# Reshaping an antibody against a Pandoraea DUF4936 protein

The target is a DUF4936 domain-containing protein from Pandoraea, possibly just one domain of it.

Target sequence: MAAMHCYVYYRVAGAQASAARALVDALFQRMAAGSSATPRLQIRCDPVTGEHDGATSDATWMELYPDVSPGFVEQLEQQAAQLGLTQLLEGGRHVECFCDAPPCA

The binder is an antibody Fv, with its VH and VL chains each numbered sequentially.

Starting design: VH: QVQLVQSGGGVVQPGRSLKLSCLASGYSILDYVSNWVKQRPGRGLEWIGRIYNAVGLPHYNQDFKDRFTISRDKSKNTLYLQMNSLRPEDTAVYYCARQYDNDLEDWGQGTLVTVSS VL: DIQMTQSPSTLSASVGDRVTITCKASENIYNQLSWYQQKPGKAPKLLIYGASSLQTGVPSRFSGSGSGTDFTLTISSLQPDDFATYYCGQTKRPHLTFGQGTKVEVK

The two are predicted to dock like this:
């Protein structure tokens, strides 16, 4: 089976950033136990300057989960809900998963 | 089975302090968020604050932040509400509740605090 | 803070009646609204979350509807067990706020 990679993105208000970061760190700890790859947290940045939004503005965050198995997302979102992360976010958590394209026939 | 058993209430004079307890069973408090909610006699519900137990981080309603402290003791699976400089308007039933996602799914039985001279 | 306004404050009803309670938010909360039931001397009980989703164990005669700022709790055929006070609460912001309550009483 081709490796599956999952991306979770959402908006975080500046006032909630410190709390949200602590909860994302806790979420990564919970999800790392069965994983061969390290999850990462990224923040949208300006492609020209490399700067990302500061603590006083809303920002777009992305959680990256490389090389996960089917069923991972259900467990991930259950843990995020238990930790209280979803309530700190603007809007919802958006999940997209991608696999390598199959070779040509 | 999830159960929250509250204790520590009573009658106190204005200006005194009181520490309420909420003992959780059937789950580890570190796995969920906990909230405290106030209900004055014959009145509605007022959110006091919460603690993100996994990271020990409290958040407060600003009306309570200067006098109330939320904490937990993970070894005792117990939540606390420390109330200082108590006033007559603090007379109420106080609930602890377990949060799942955005909602208060499981509630303790409530603890009555009466502040009177 | 988001203010939640319920109406009516008190509602007299008979067993079998269709009961409707409304809740209005001071700003758009999308579907991030919950309904709670509280009986005298008891803690509140979560009935509905996400404006319209029934909590496990809640009878199907309870339903919620609405989005944005205007929300409704409906009891399709009131039962003796349903005489209680009902609260709406918003969960859009971390600072939770509740409506003032609607008491549903006999008559």
């Amino acid at each position: 089976m081709a490796a599956m990679h999952c991306y979770v993105y959402y908006r975080v208000a500046g006032a909630q950033a410190s709390a949200a970061r602590a909860l994302v760190d806790a979420l990564f700890q919970r999800m790392a136990a069965g994983s061969s790859a390290t999850p990462r947290l990224q923040i949208r940045c300006d492609p020209v300057t490399g700067e990302h939004d500061g603590a006083t503005s809303d920002a777009t965050w992305m959680e990256l989960y490389p090389d996960v198995s089917p069923g991972f997302v259900e467990q991930l979102e259950q843990q995020a809900a238990q930790l209280g992360l979803t309530q700190l976010l603007e809007g919802g958590r958006h999940v997209e998963c991608f696999c390598d394209a199959p070779p040509c026939a | 089975q999830v159960q929250l058993v509250q204790s520590g209430g009573g009658v106190v004079q204005p200006g005194r302090s009181l520490k309420l307890s909420c003992l959780a069973s059937g789950y580890s408090i570190l796995d969920y968020v906990s909230n405290w909610v106030k209900q004055r006699p014959g009145r509605g519900l007022e959110w006091i604050g919460r603690i993100y137990n996994a990271v020990g981080l409290p958040h407060y309603n600003q009306d309570f932040k200067d006098r109330f402290t939320i904490s937990r003791d993970k070894s005792k699976n117990t939540l606390y509400l420390q109330m200082n400089s108590l006033r007559p308007e603090d007379t109420a039933v106080y609930y602890c509740a377990r949060q799942y996602d955005n909602d208060l799914e499981d509630w303790g039985q409530g603890t009555l605090v009466t502040v009177s001279s | 803070d988001i203010q939640m306004t319920q109406s009516p404050s008190t509602l007299s009803a008979s067993v079998g009646d269709r009961v409707t309670i409304t809740c209005k938010a001071s700003e758009n909360i999308y579907n991030q609204l919950s309904w709670y039931q509280q009986k005298p001397g008891k803690a509140p009980k979560l009935l509905i979350y996400g404006a319209s989703s029934l909590q496990t164990g809640v009878p199907s005669r309870f339903s919620g509807s609405g989005s944005g700022t205007d929300f409704t709790l409906t009891i399709s055929s009131l039962q003796p067990d349903d005489f209680a006070t009902y609260y709406c609460g918003q969960t859009k912001r971390p600072h939770l706020t509740f409506g003032q309550g609607t008491k549903v009483e006999v008559k």

The site on the target is mostly helical. One stretch presents A19, A22, L23 and R30, while another runs from Q78 to L88 and continues into a loop through G91. Every structure here is a model, and every verdict on binding is a prediction computed from it rather than a measurement.

Binder residues carry a VH or VL prefix, and all others belong to the target.

## Trial 1

Q: What happens with VH Y32->F / VH Y52->L?

A: The pair scores far below the starting design. VH Y32 originally lies against Q82 and hydrogen-bonds to it, while VH Y52 covers L23, G84 and L88. The changes remove a hydroxyl from the first and an aromatic ring from the second. Either loss could matter, but the variant cannot be placed reliably on the target, so its contacts are unknown.

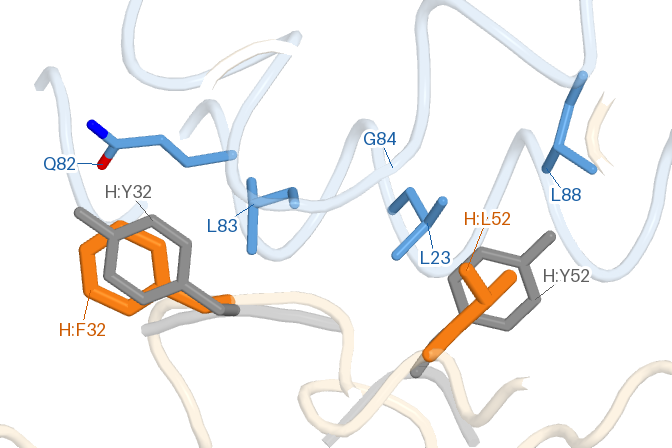
VH Y32->F / VH Y52->L, with old side chains in gray, new ones in orange, and target L23, Q82, L83, G84 and L88 in blue. These views use one predicted model apiece and draw its polar contacts as dashes; a bond that most other predictions lack is treated as absent in the text.

## Trial 2

Q: How does VH V55->I fare?

A: It scores about level with the start and is not kept. In CDR-H2, VH V55 rests on L23, and the longer isoleucine also reaches A22. This hydrophobic patch seems to accept an extra carbon without rewarding it.

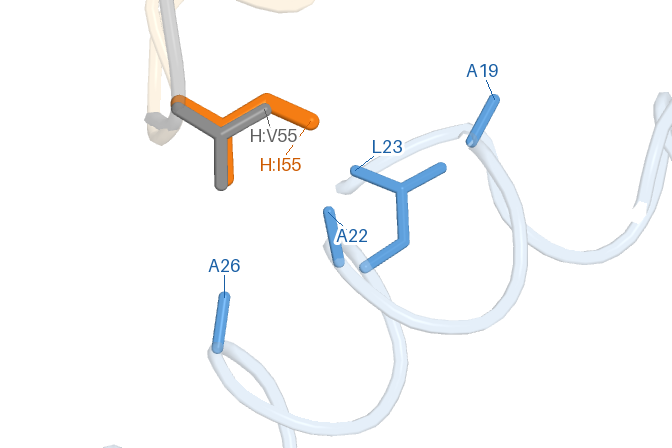
VH V55->I beside target A19, A22, L23 and A26.

## Trial 3

Q: What comes of VH Y52->V / VH Y100->H?

A: This variant falls far below the start. Valine is much smaller than the CDR-H2 ring that spanned L23, G84 and L88, and histidine is smaller and more polar than the CDR-H3 tyrosine that lay against A81 and Q82. Lost packing is a plausible cause, though no dependable model of the complex emerges to show it.

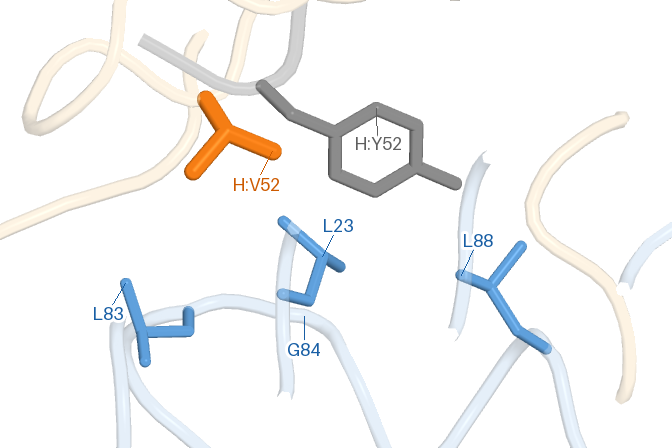
VH Y52->V with target L23, L83, G84 and L88.

## Trial 4

Q: Where does VH D101->L / VL L96->I land?

A: Far below the start. In CDR-H3, VH D101 sits against A81, shares a backbone hydrogen bond with it, and also bonds to T86. VL L96, in CDR-L3, only grazes Q87. Leucine's side chain cannot hydrogen-bond, making the VH change the likelier culprit, but the changes come together and the variant's placement is uncertain.

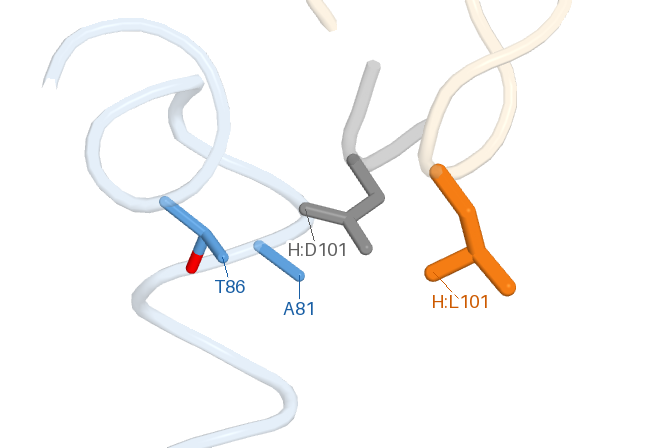
VH D101->L near target A81 and T86.

## Trial 5

Q: What does VH L30->I do?

A: The score hardly moves, so the starting design stays. This CDR-H1 residue hydrogen-bonds to target R30 through its backbone, which leucine and isoleucine do alike.

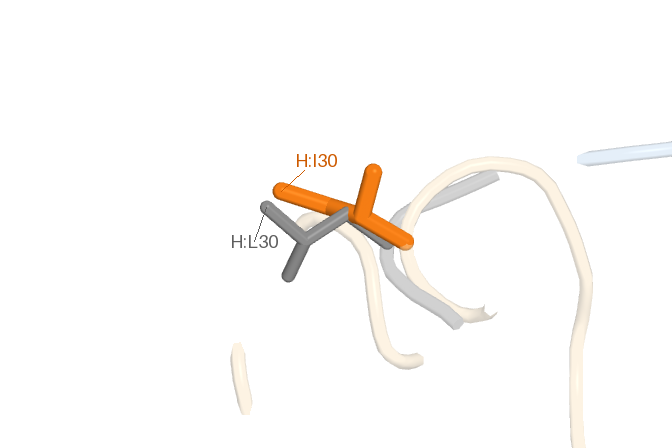
VH L30->I, with no target residue near enough to draw.

## Trial 6

Q: How about VH D31->G?

A: It scores below the start. The CDR-H1 aspartate only brushes target R30 and Q82, and glycine brushes those and L83, so the contacts explain little. Removing a negative charge near an arginine, or making the loop more flexible, may be responsible.

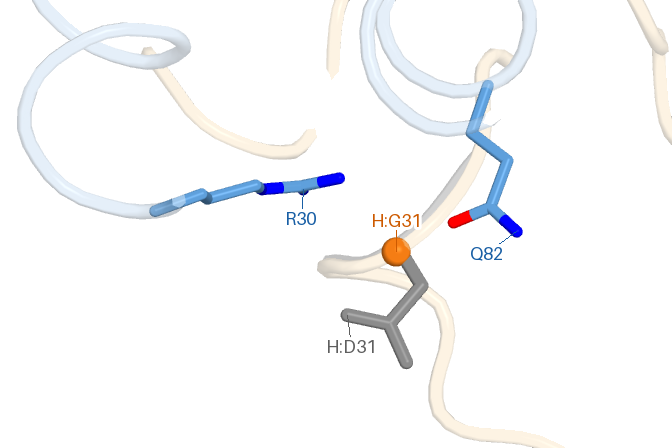
VH D31->G alongside target R30 and Q82.

## Trial 7

Q: What is the effect of VH Y52->F?

A: It roughly ties with the start and is not carried forward. Phenylalanine covers L23, G84 and L88 just as tyrosine does, although VL P94 loses its contact with L88. The ring appears able to do this job without its hydroxyl.

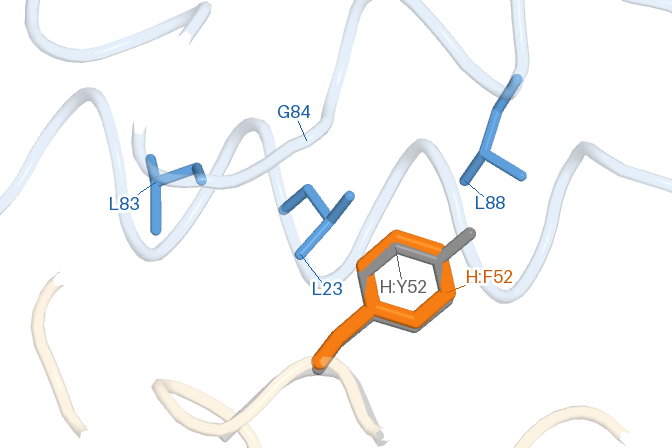
VH Y52->F among target L23, L83, G84 and L88.

## Trial 8

Q: How does VL Y30->R compare?

A: It scores about the same as the start, which remains the best design so far. The CDR-L1 tyrosine has no consistent target contact, and arginine only just reaches G91, apparently too lightly to matter.

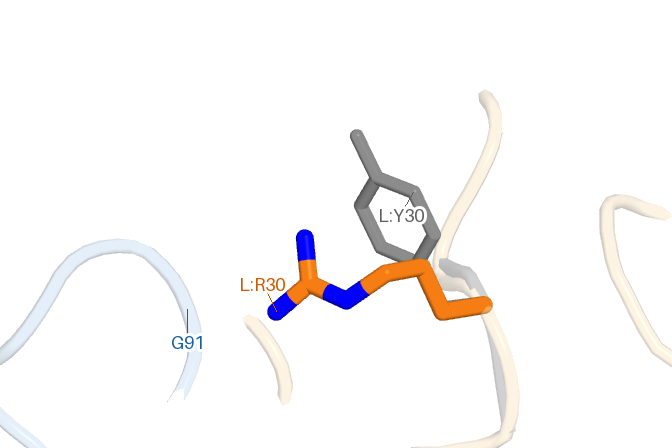
VL Y30->R and target G91.

## Trial 9

Q: What follows from VH D101->Y / VH N102->D?

A: The design scores below the start. VH Y101 still leans on A81 but loses the hydrogen bonds to A81 and T86. VH N102 lay against Q87 and bonded to its backbone, whereas aspartate hardly meets it. Unlike asparagine, a charged aspartate side chain cannot donate a hydrogen bond, which may explain that retreat. Elsewhere, VH Y32 loses its bond to Q82, and VH Y100 its packing against A81 and Q82.

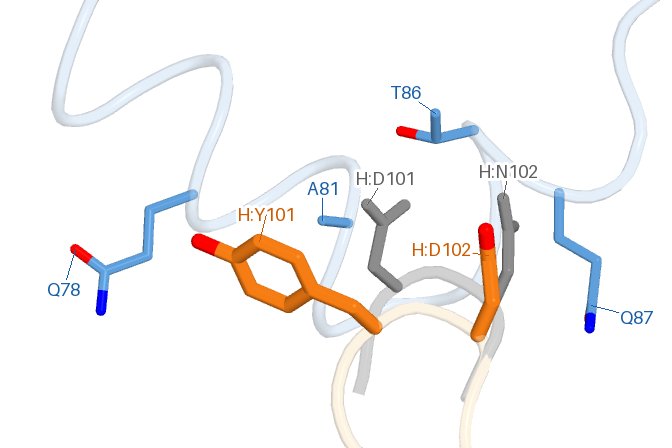
VH D101->Y / VH N102->D with target Q78, A81, T86 and Q87.

## Trial 10

Q: What happens with VH L30->I / VH N102->R / VL Y30->R?

A: The combination scores above the start and becomes the best design so far. VH R102 stays against Q87 but trades asparagine's bond to that residue for hydrogen bonds to the backbone of T86 and G91. Arginine's long reach and donor-rich tip suit exposed backbone carbonyls.

VH I30 keeps its backbone bond to target R30, VL R30 skims G91, and the backbone of VH D31 gains a bond to Q82. Since the other two changes were neutral alone, VH R102 probably drives the gain, though it is not tested by itself.

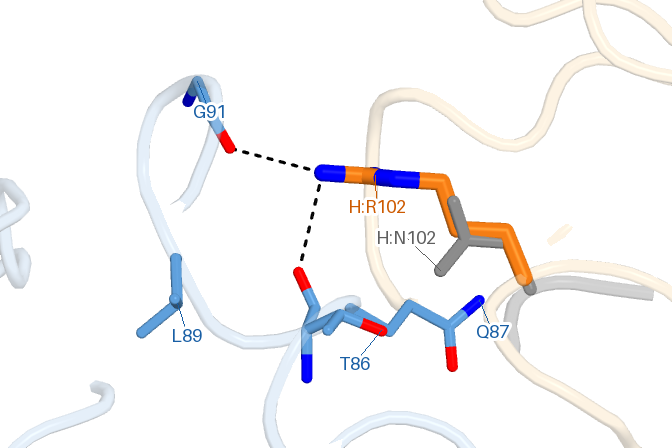
VH N102->R beside target T86, Q87, L89 and G91.

## Trial 11

Q: How does VH Y32->T fare?

A: It drops far below the best design so far. Tyrosine both presses against Q82 and hydrogen-bonds to it, while threonine scarcely reaches it. A hydroxyl on so short a side chain seems a poor substitute. VH D31 also loses its bond to Q82 and VH Y52 its packing on L88, and a new bond from VL R30 to the E90 backbone does not compensate.

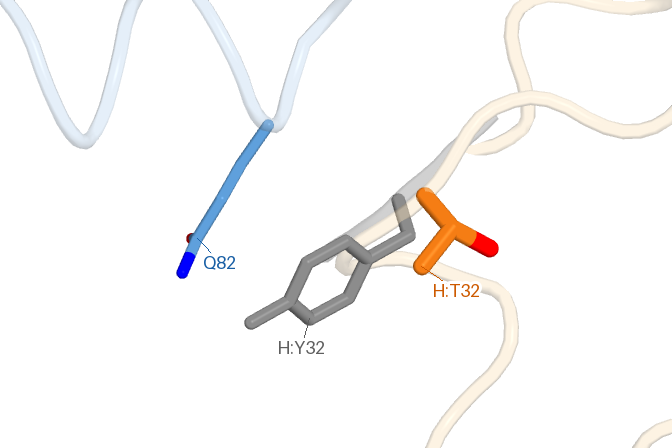
VH Y32->T next to target Q82.

## Trial 12

Q: What comes of VH D103->R / VL T91->S?

A: This pair scores above the best design so far, and both changes are kept. In CDR-L3, VL T91 only brushed Q87, but serine hydrogen-bonds to it through its own backbone, perhaps because the smaller side chain lets the loop settle closer. VH position 103, in CDR-H3, has no lasting target contact before or after. Its charge reversal could act indirectly, so neither change can claim the credit alone.

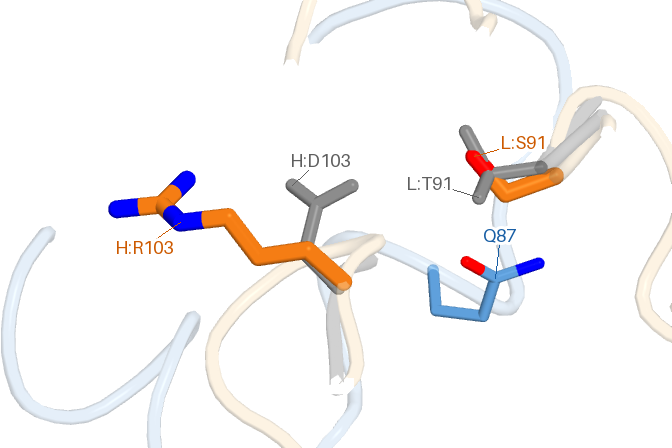
VH D103->R / VL T91->S with target Q87.

## Trial 13

Q: Where does VH Y32->R / VH Y52->V / VH D101->E land?

A: It scores far below the best design so far. The changes remove the ring against Q82 and the ring over L23 and G84, and lengthen the acidic residue that bonds to A81 and T86. With several central contacts altered at once and no trustworthy placement for the variant, the damage cannot be apportioned.

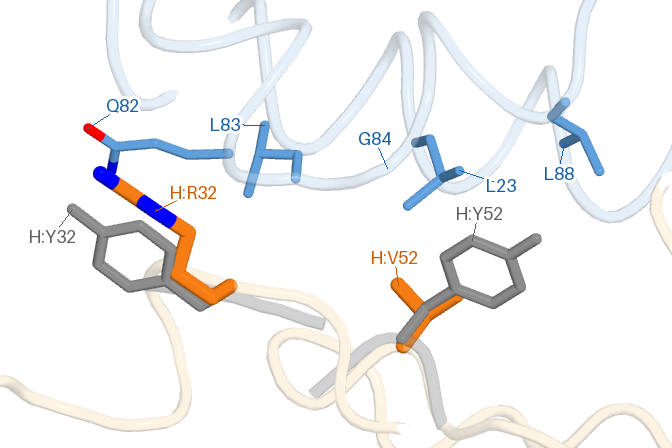
VH Y32->R / VH Y52->V, laid onto the earlier design's pose, with target L23, Q82, L83, G84 and L88.

## Trial 14

Q: What does VH Y52->F do in the current design?

A: It scores above the best design so far and takes its place. The tyrosine at this stage covers only L23 and G84, and phenylalanine takes in L88 too. VL P94 also settles against L88, while Q87 gains packing from VH R50 and a hydrogen bond from VH Q99. A backbone bond between VH V33 and Q82 is lost.

Without its hydroxyl, the ring may sit better between the leucines. The same change was neutral in trial 7, so its value appears to depend on the surrounding design.

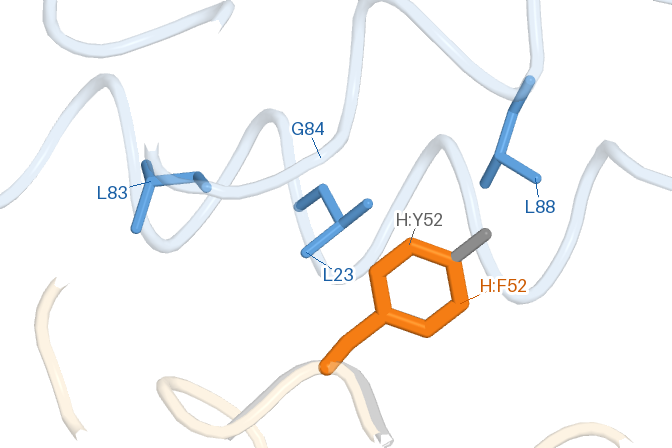
VH Y52->F with target L23, L83, G84 and L88.

## Trial 15

Q: How about VH A54->H / VL R30->Y / VL P94->L?

A: The result is below the best design so far. In CDR-H2, VH A54 only grazed target R30 and L83, whereas histidine bonds to that arginine and rests on A26 and L83. In CDR-L3, VL L94 adds Q16 and Q87 to proline's contact with L88. However, VL Y30 gives up arginine's light touch on E90 and G91, and VH D31 loses its backbone bond to Q82.

The added contacts do not explain the decline. Extra bulk may shift the loops, or the proline's rigidity may be missed.

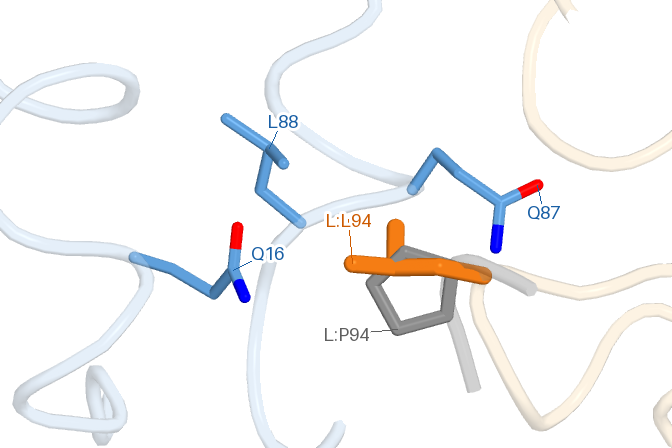
VL P94->L near target Q16, Q87 and L88.

## Trial 16

Q: What is the effect of VH Y100->S?

A: It scores below the best design so far and is set aside. Tyrosine lies across A81 and Q82, which serine hardly reaches, so the broad ring probably supplies useful packing. VH D101 picks up contact with A81, but VH R102 loses its bond to the G91 backbone.

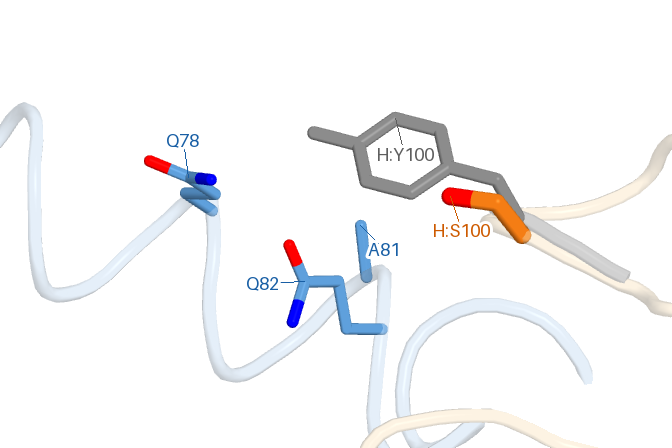
VH Y100->S beside target Q78, A81 and Q82.

## The resulting design

The best design overall comes from trial 14 and scores far above the start, with a confidently predicted interface. It carries VH L30->I / VH Y52->F / VH N102->R / VH D103->R / VL Y30->R / VL T91->S.

Final design: VH: QVQLVQSGGGVVQPGRSLKLSCLASGYSIIDYVSNWVKQRPGRGLEWIGRIFNAVGLPHYNQDFKDRFTISRDKSKNTLYLQMNSLRPEDTAVYYCARQYDRRLEDWGQGTLVTVSS VL: DIQMTQSPSTLSASVGDRVTITCKASENIRNQLSWYQQKPGKAPKLLIYGASSLQTGVPSRFSGSGSGTDFTLTISSLQPDDFATYYCGQSKRPHLTFGQGTKVEVK

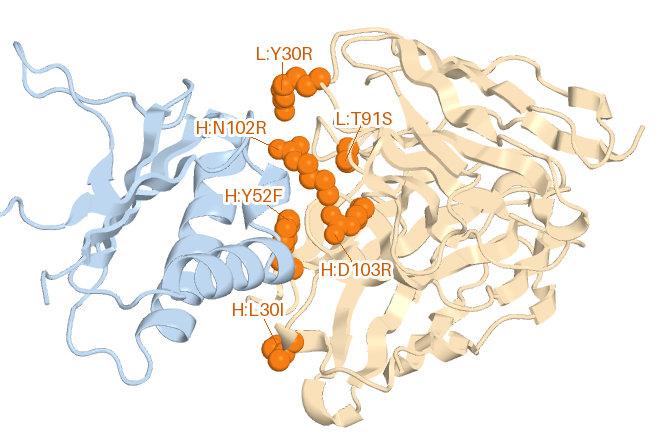
The whole final complex, with the target in pale blue, the binder in pale orange, and side chains that differ from the start as orange spheres.

## What this target wants from a binder

The predictions favor aromatic rings against the helices. At VH 52, phenylalanine suits the patch formed by L23, G84 and L88, flanked by the nonpolar VH V55, VH L57 and VL P94. Tyrosines are favored at VH 32, against Q82, and VH 100, against A81 and Q82.

Around those rings, the models favor well-placed polar groups. VH D31 forms a salt bridge with target R30 in the final design, VH D101 bonds to A81 and T86, and VH R102 reaches the backbone of T86, L89 and G91. Q87 is held by VH R50, VH Q99 and the backbones of VL S91 and VL R93.

The predictions argue against shrinking VH Y32 or VH Y100 and against glycine at VH 31. Every variant with an aliphatic residue at VH 52 or a replacement for VH D101 also scores lower, though always alongside other changes. Extra contacts alone do not guarantee better predicted binding, and a change that is neutral in one design can be worth revisiting in another.